Designing a nanobody against a Spo0E-like protein

The surface this nanobody covers is mostly helical, with leucine and isoleucine side chains set among polar and charged ones. It belongs to a Spo0E-like sporulation regulatory protein from Peptoniphilus, and the sequence used may be a single domain. Every structure and binding change described here comes from a computer model judging predicted interfaces, and none is measured.

The target: MDKVLTEKYNRGRRLIKELNEVLDRYQKLQFYIDTDQETDKATKIVLETQARIMREYINILTKRLENTEY

The starting nanobody: QVQLQESGGGLVQAGGSLRLSCAASGRTFIIYSIGWFRKAPGKEREFVAAIILFTGSTYYADSVKGRFAFSRDNAKNTVYLQMNSLKPEDTAVYYCVASRVVPENVRDDDEYQYWGQGTQVTVSS

Computed backbone of the complex, before any changes:
Amino acid sequence: MDKVLTEKYNRGRRLIKELNEVLDRYQKLQFYIDTDQETDKATKIVLETQARIMREYINILTKRLENTEY
Amino acid sequence: QVQLQESGGGLVQAGGSLRLSCAASGRTFIIYSIGWFRKAPGKEREFVAAIILFTGSTYYADSVKGRFAFSRDNAKNTVYLQMNSLKPEDTAVYYCVASRVVPENVRDDDEYQYWGQGTQVTVSS
């Protein structure tokens, strides 16, 4: 029982760590997209697509975390 | 830096309602969660409510559950806390708080990096 609770706790903490890493990268990418004036149009579309994918990943990871009890 | 401005406090009779607003301003950073804490004289600061902006999931202190509710206006970067059926024990300074990171516990005040100056809510009998 103690081992099972420890493993559940550790999975939750790893999920928080990954979510924070993705959130940090997403914030930096969004800041770059919002402030860059030199990147060509085609490249900017790719970066905007990447940002939308990262936002959805953050949403899903957030839902998984909310379903993990501590 | 993110700056939080509360509004909507005031004096109200017991059983009445108020709607608190929290507007974020300054350079745009992505905020993960917004919450409310309150401090009454002679009492420790306590958690009231939190919302996770990515999912809309809400958390409430037991003492306010069913009486308080979040809503938001994404166009204005503003969240609202509707406070119904107010009681004298709800009297406090209410602080809006925000986190840019995932909190391990939304109820802990040390999980929030940004704090407003507070708005007074007074509920008379």

Residues are numbered sequentially along each chain, without an antibody numbering scheme. The binder's CDR1 loop lies by target Leu23 and Gln27, CDR2 reaches from Leu23 to Glu66, and CDR3 covers Ile16, Leu19 and Asn20. Substitutions are always in the binder. Each variant is built on and compared with the incumbent, the best design so far.

The first variant puts threonine in place of Tyr59, which grazes target Glu66, and aspartate in place of Val102, which rests against target Ile16, Leu19 and Asn20. It is computed to be strongly unfavorable, and the model cannot place it reliably. A charge beside greasy side chains may be costly, though either substitution could be responsible.

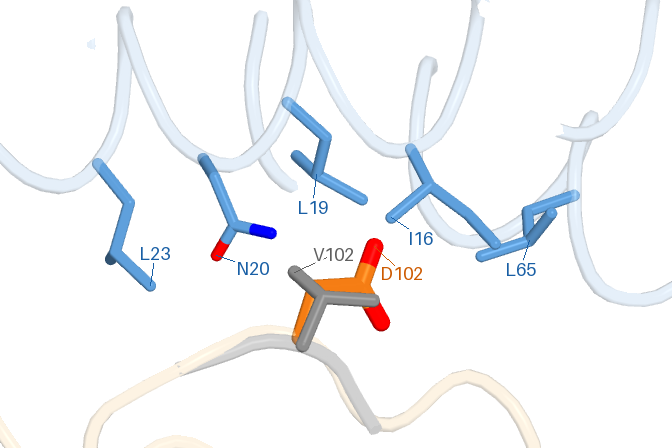
Aspartate at 102, overlaid on the earlier pose near target Ile16, Leu19 and Asn20, with the old side chain gray, the new one orange and target residues blue. In every panel, a dashed line is a polar contact in that particular model; the text counts only contacts that most of the models share.

Next, arginine replaces Tyr32, which contacts target Leu19 and Leu23 and hydrogen-bonds to Thr62. Leucine replaces Ile52 and proline replaces Val101, both at the margin of the interface. The combination is computed to be unfavorable, with an uncertain pose. Arginine may cover the leucines less well than a ring does.

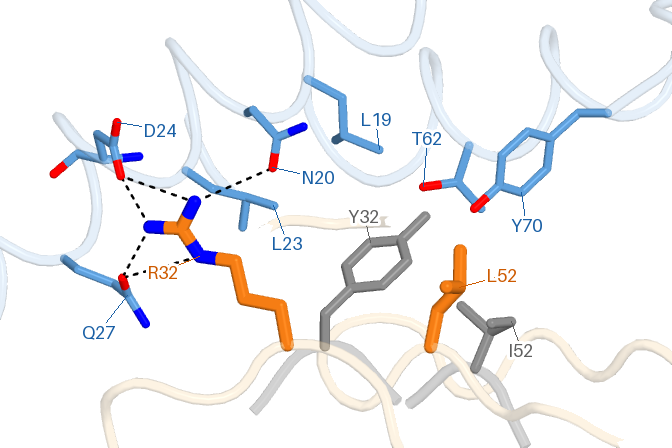
Arginine at 32 and leucine at 52, with target Leu19, Leu23 and Thr62.

In CDR2, Phe54 lies against target Leu23, Arg55 and Ile58, while Thr55 touches Thr62 and Lys63 and hydrogen-bonds to Glu66. Leucine in place of Phe54 with valine in place of Thr55 is computed to be very unfavorable. No dependable structure emerges, but the pair removes both an aromatic ring and a hydrogen-bonding hydroxyl.

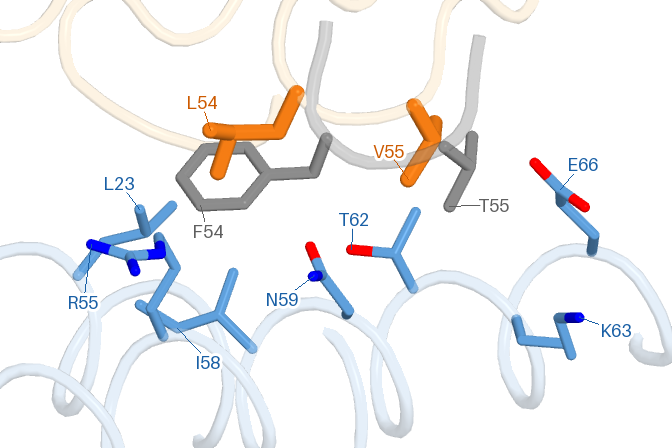
Leucine at 54 and valine at 55, with target Leu23, Ile58, Thr62 and Glu66.

Another variant has leucine in place of Ser57, a hydrogen-bond partner of target Glu66, and glutamate in place of Arg100, which brushes target Leu23 and Gln27. The computed effect is unfavorable and the placement unclear. Leucine cannot supply serine's bond, though the charge reversal may also matter.

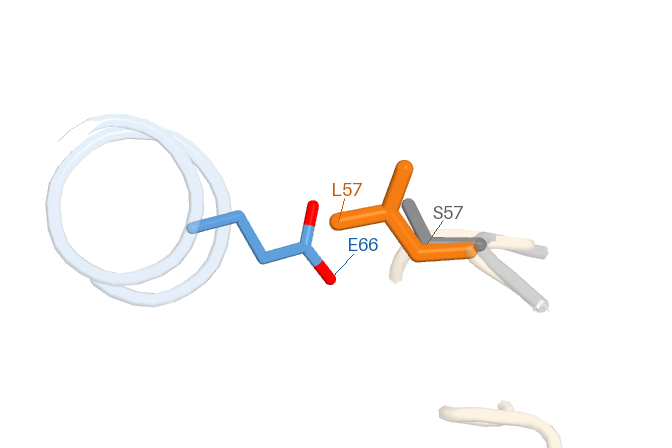
Leucine at 57, overlaid on the earlier pose beside target Glu66.

Serine in place of Phe54, by itself, changes the residue facing target Leu23, Arg55 and Ile58. This is computed to be strongly unfavorable. Although the pose is unresolved, the cost belongs to this position, probably because a small polar group leaves the hydrophobic patch uncovered.

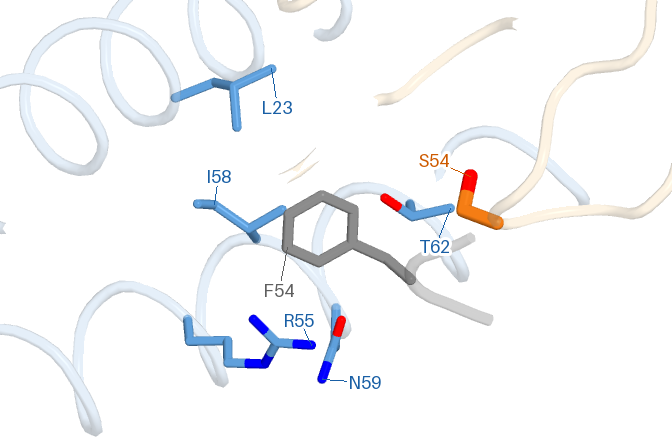
Serine at 54, with target Leu23, Arg55 and Ile58.

Isoleucine in place of Thr55 comes with threonine in place of Tyr59; the old residues respectively hydrogen-bond to and skim target Glu66. The pair is computed to be unfavorable, with no trustworthy pose. Isoleucine keeps threonine's branching but lacks its hydroxyl, which may be part of the cost.

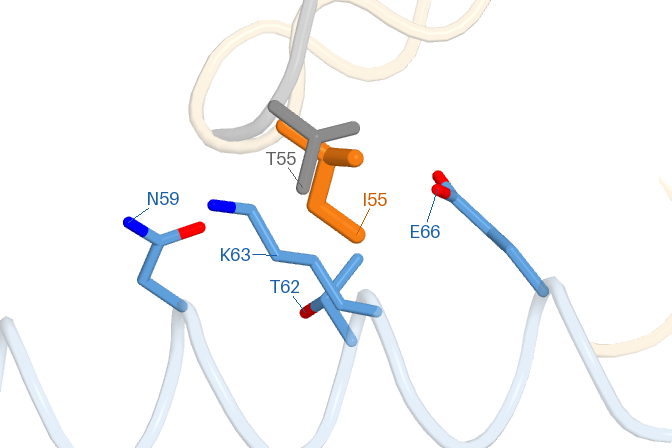
Isoleucine at 55, overlaid on the earlier pose near target Thr62, Lys63 and Glu66.

Valine then replaces Tyr32 over the target's leucines, glycine replaces the peripheral Arg100, and isoleucine replaces Val102 by target Ile16 and Leu19. Together they are computed to be unfavorable. The pose is too uncertain to tell which substitution matters.

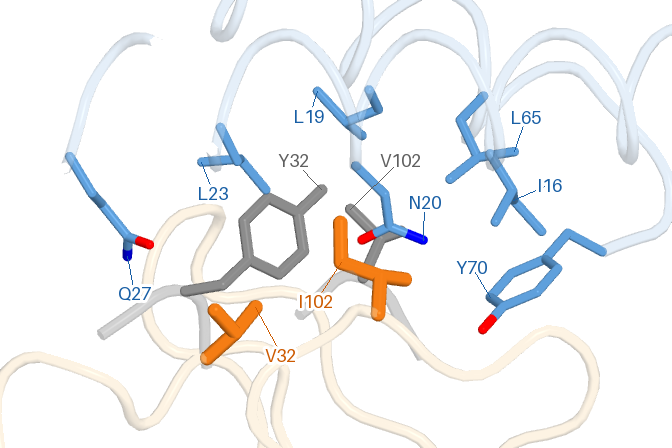
Isoleucine at 102 and valine at 32, with target Ile16, Leu19, Asn20 and Leu23.

Binder Ile30 leans on target Tyr26 and Gln27, and its backbone hydrogen-bonds to Gln27. Serine in its place is computed to be unfavorable, and the model settles on no clear pose. The backbone could still bond, so the likelier loss is the bulk of a branched side chain.

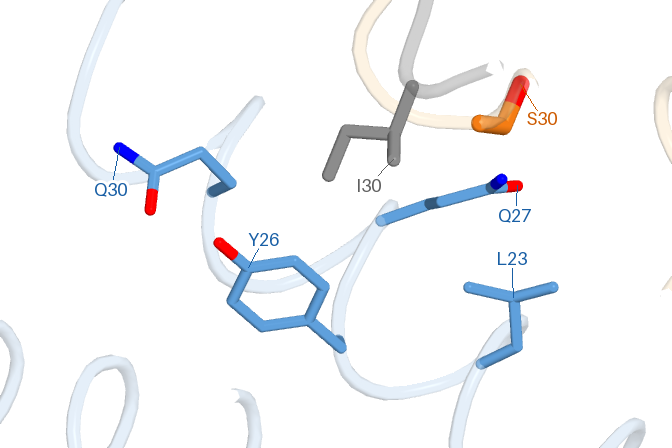
Serine at 30, overlaid on the earlier pose near target Tyr26 and Gln27.

Tyr32 and Phe54 both contact target Leu23, which Arg100 only brushes. With asparagine, leucine and lysine in their respective places, the variant is computed to be heavily unfavorable. Its placement is unreliable, but losing both rings around Leu23 is a plausible cause.

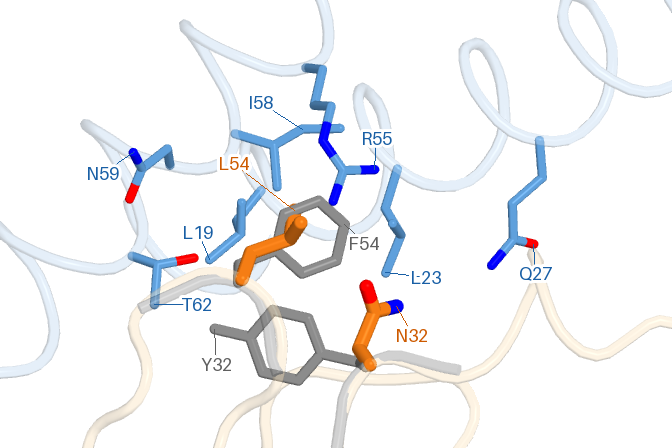
Leucine at 54 and asparagine at 32, overlaid on the earlier pose near target Leu19, Leu23 and Ile58.

Methionine in place of Ile30, aspartate in place of Tyr32 and tryptophan in place of Val102 alter residues that span the target from Ile16 to Gln27. The computed result is strongly unfavorable, again without a dependable structure. Charge beside the leucines and crowding at 102 are both possible causes.

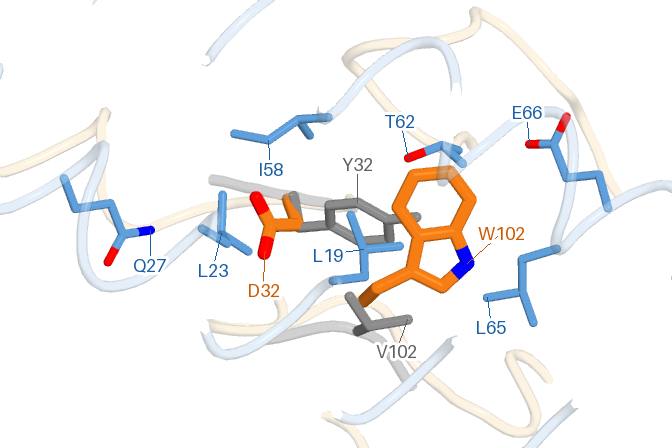
Tryptophan at 102 and aspartate at 32, with target Leu19, Leu23 and Leu65.

Tyrosine goes in place of both Phe29, which has no steady target contact, and Phe54, on the Leu23 and Ile58 patch. This is computed to be favorable and becomes the incumbent. Tyr29 meets target Gln27 and Gln30, while Tyr54 keeps the old contacts and adds a backbone hydrogen bond to target Asn59. Binder Arg100 gains a backbone bond to Gln27, and binder Ile30 loses touch with Tyr26. Tyrosine plausibly suits these partly polar surroundings, though the credit cannot be divided.

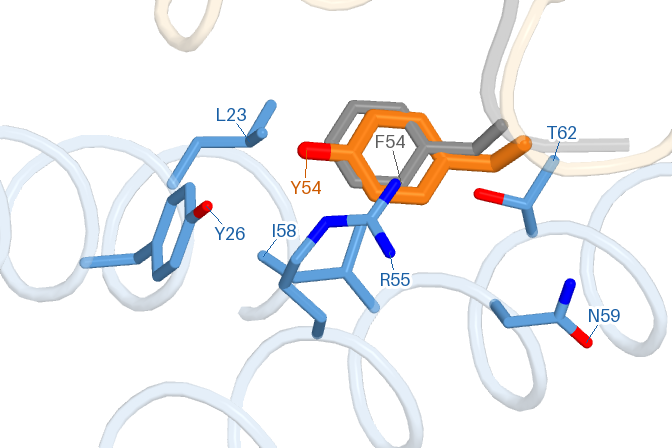
Tyrosine at 54, with target Leu23, Arg55, Ile58 and Asn59.

On this incumbent, glutamate replaces Tyr54, by target Leu23, Arg55 and Ile58, and isoleucine replaces Val102, by Leu19 and Asn20. The variant is computed to be very unfavorable and cannot be placed with confidence. Any attraction to target Arg55 apparently fails to offset the lost ring, the change at 102, or both.

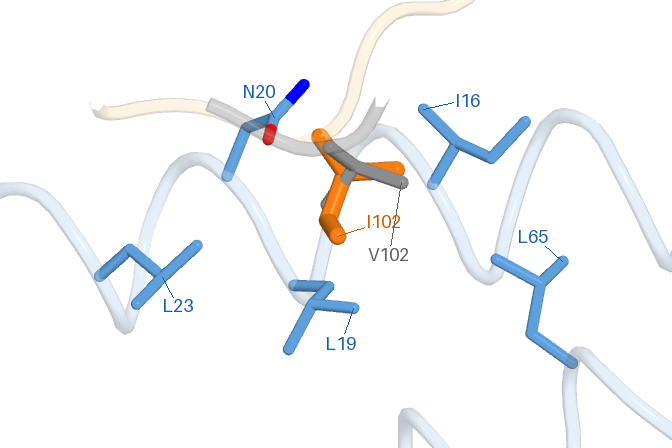
Isoleucine at 102, with target Ile16, Leu19 and Asn20.

Arginine in place of Val106 changes a CDR3 residue with no steady hold on the target. It is computed to be favorable and is carried forward. The arginine makes no steady contact here either, so the contacts do not explain the gain.

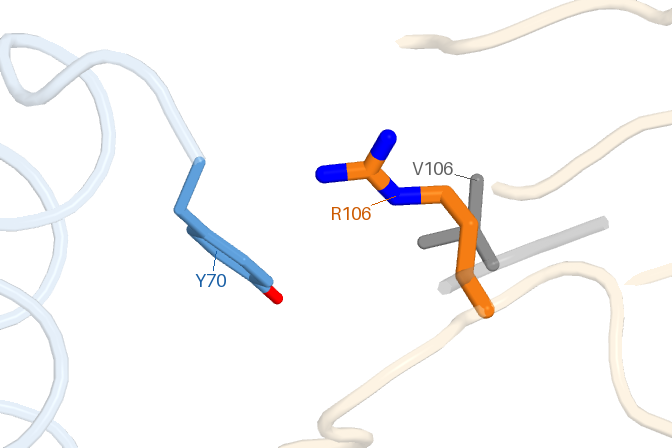
Arginine at 106, with target Tyr70.

Leucine replaces Ile30 at target Gln27, lysine replaces Tyr32 at Leu19, Leu23 and Thr62, and alanine replaces Ser57 at Glu66. The set is computed to be strongly unfavorable. The binder shifts: Leu30 loses steady contact, Lys32 keeps Leu23 but bonds to Gln27 instead of Thr62, and Ala57 only skims Thr62. Tyr54's bond to target Asn59 also goes. New contacts elsewhere, including with target Tyr26 and Tyr70, seem not to compensate.

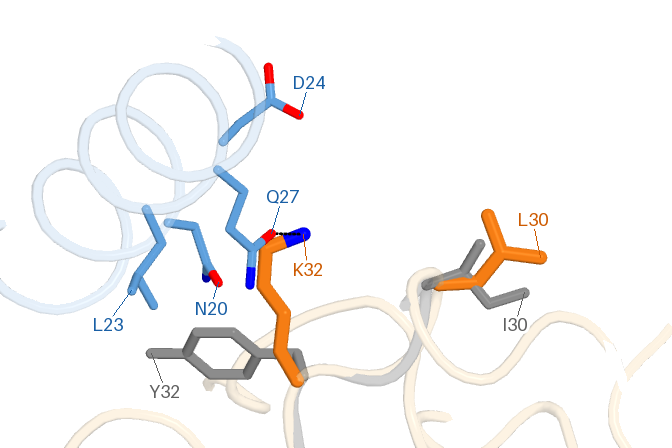
Lysine at 32 and leucine at 30, with the old binder overlaid on the new pose near target Leu23 and Gln27.

Next come alanine in place of Ser33, which has no steady target contact, threonine in place of Arg100, now hydrogen-bonded to target Gln27, and serine in place of Val101, which grazes Asn20 and Leu23. The trio is computed to be favorable and becomes the incumbent. Thr100 keeps only the backbone bond to Gln27, Ala33 and Ser101 add no contacts, and binder Glu104 regains a contact with target Ile16. CDR3 may sit better, but no single substitution can be credited.

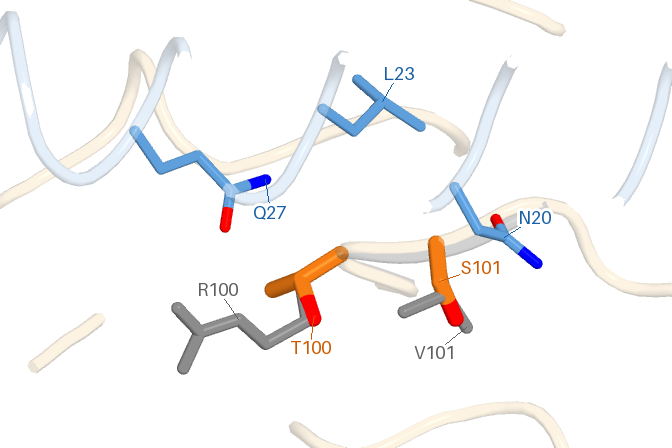
Threonine at 100 and serine at 101, with target Asn20, Leu23 and Gln27.

Val102 touches target Ile16, Leu19 and Asn20, with a backbone hydrogen bond to Asn20. Leucine in its place is computed to be unfavorable. Leu102 retains the greasy contacts but loses Asn20, bond included, suggesting that a larger side chain displaces the backbone.

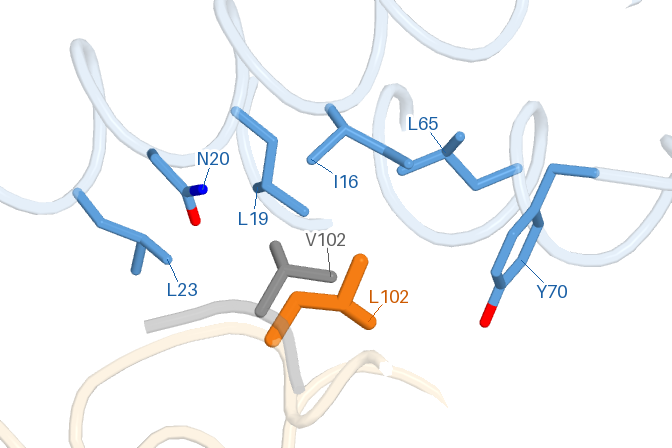
Leucine at 102, with target Ile16, Leu19 and Asn20.

Phenylalanine replaces Tyr29, which now meets target Tyr26, Gln27 and Gln30; glutamine replaces Ile30 at Gln27; and isoleucine replaces Val102 at Ile16, Leu19 and Asn20. The computed effect is strongly unfavorable. Phe29 adds target Phe31 and the new glutamine keeps the old contacts, but Ile102 trades Ile16 and Asn20 for Tyr70. That makes 102 a suspect, although it is not isolated.

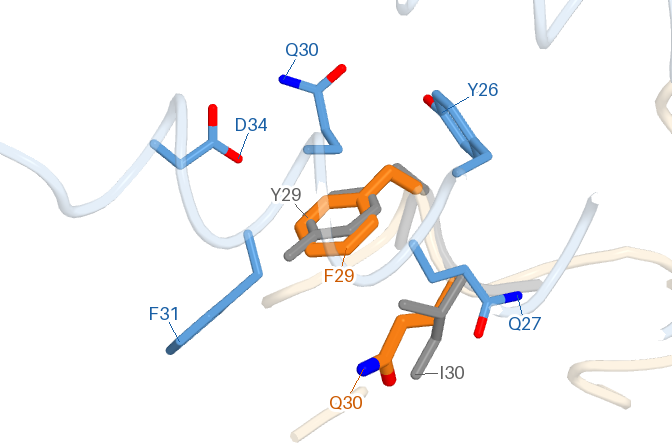
Phenylalanine at 29 and glutamine at 30, with target Tyr26, Gln27, Gln30 and Phe31.

Glycine goes in place of both Tyr29, against target Tyr26, Gln27 and Gln30, and Ser57, bonded to Glu66. This is computed to be very unfavorable. The glycines merely brush Tyr26 and Glu66, and Tyr54's bond to target Asn59 disappears. Lost side-chain contacts and more flexible loops could both contribute.

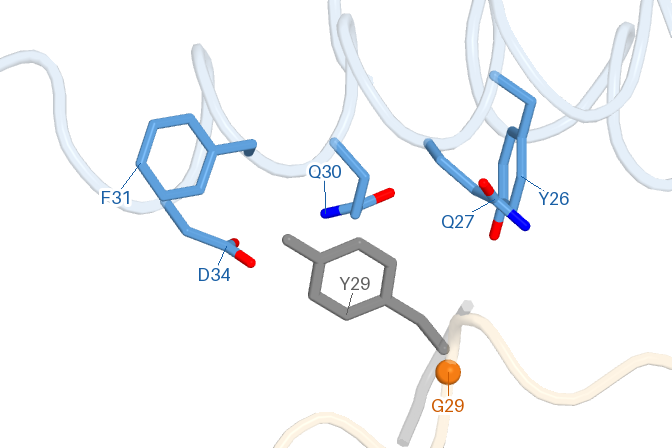
Glycine at 29, with target Tyr26, Gln27 and Gln30.

Threonine in place of Ile30 changes a residue that touches target Gln27 and bonds to it through the backbone. It is computed to be about neutral, so the incumbent stays. Both interactions survive. Threonine shares isoleucine's branching near the backbone, which may explain why it is tolerated where serine, on the starting design, is not.

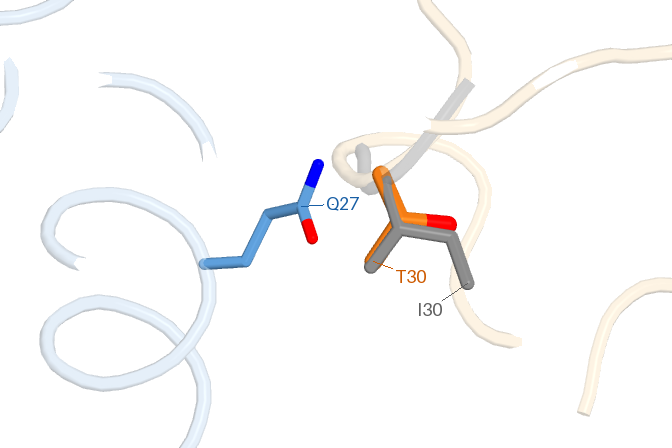
Threonine at 30, with target Gln27.

The best design overall carries Tyr29, Ala33, Tyr54, Thr100, Ser101 and Arg106. It is computed to be far more favorable than the start, and its interface is confidently predicted. In this model, binder Arg106 forms a salt bridge with target Glu69, and binder Tyr59 hydrogen-bonds to the same residue.

Its sequence: QVQLQESGGGLVQAGGSLRLSCAASGRTYIIYAIGWFRKAPGKEREFVAAIILYTGSTYYADSVKGRFAFSRDNAKNTVYLQMNSLKPEDTAVYYCVASTSVPENRRDDDEYQYWGQGTQVTVSS

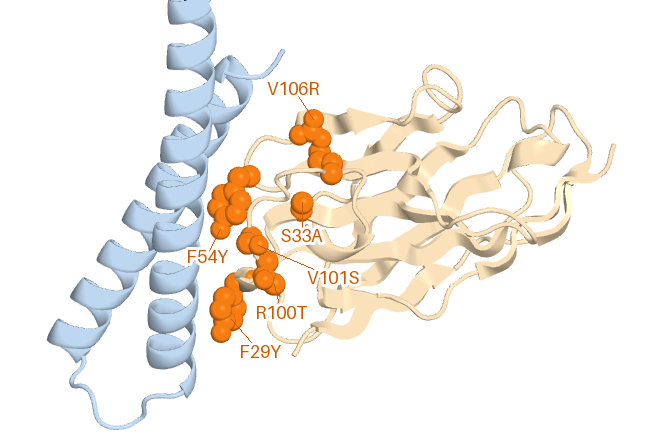
The final complex, with the target pale blue, the binder pale orange and side chains that differ from the start as orange spheres.

Against this target, the predictions favor an aromatic ring at binder position 54, covering target Leu23, Arg55 and Ile58, and a compact valine at 102, whose backbone can reach target Asn20. At 30, branched isoleucine or threonine suits target Gln27, and arginine is preferred to valine at 106. Less directly, since these positions change only alongside others, the predictions favor tyrosine at 29 against target Tyr26, Gln27 and Gln30, tyrosine at 32 between target Leu23 and Thr62, and small hydroxyl side chains at 55 and 57 for target Glu66. They argue against shrinking 54, enlarging 102, putting charges on the hydrophobic patch, and removing the hydroxyls that meet Glu66.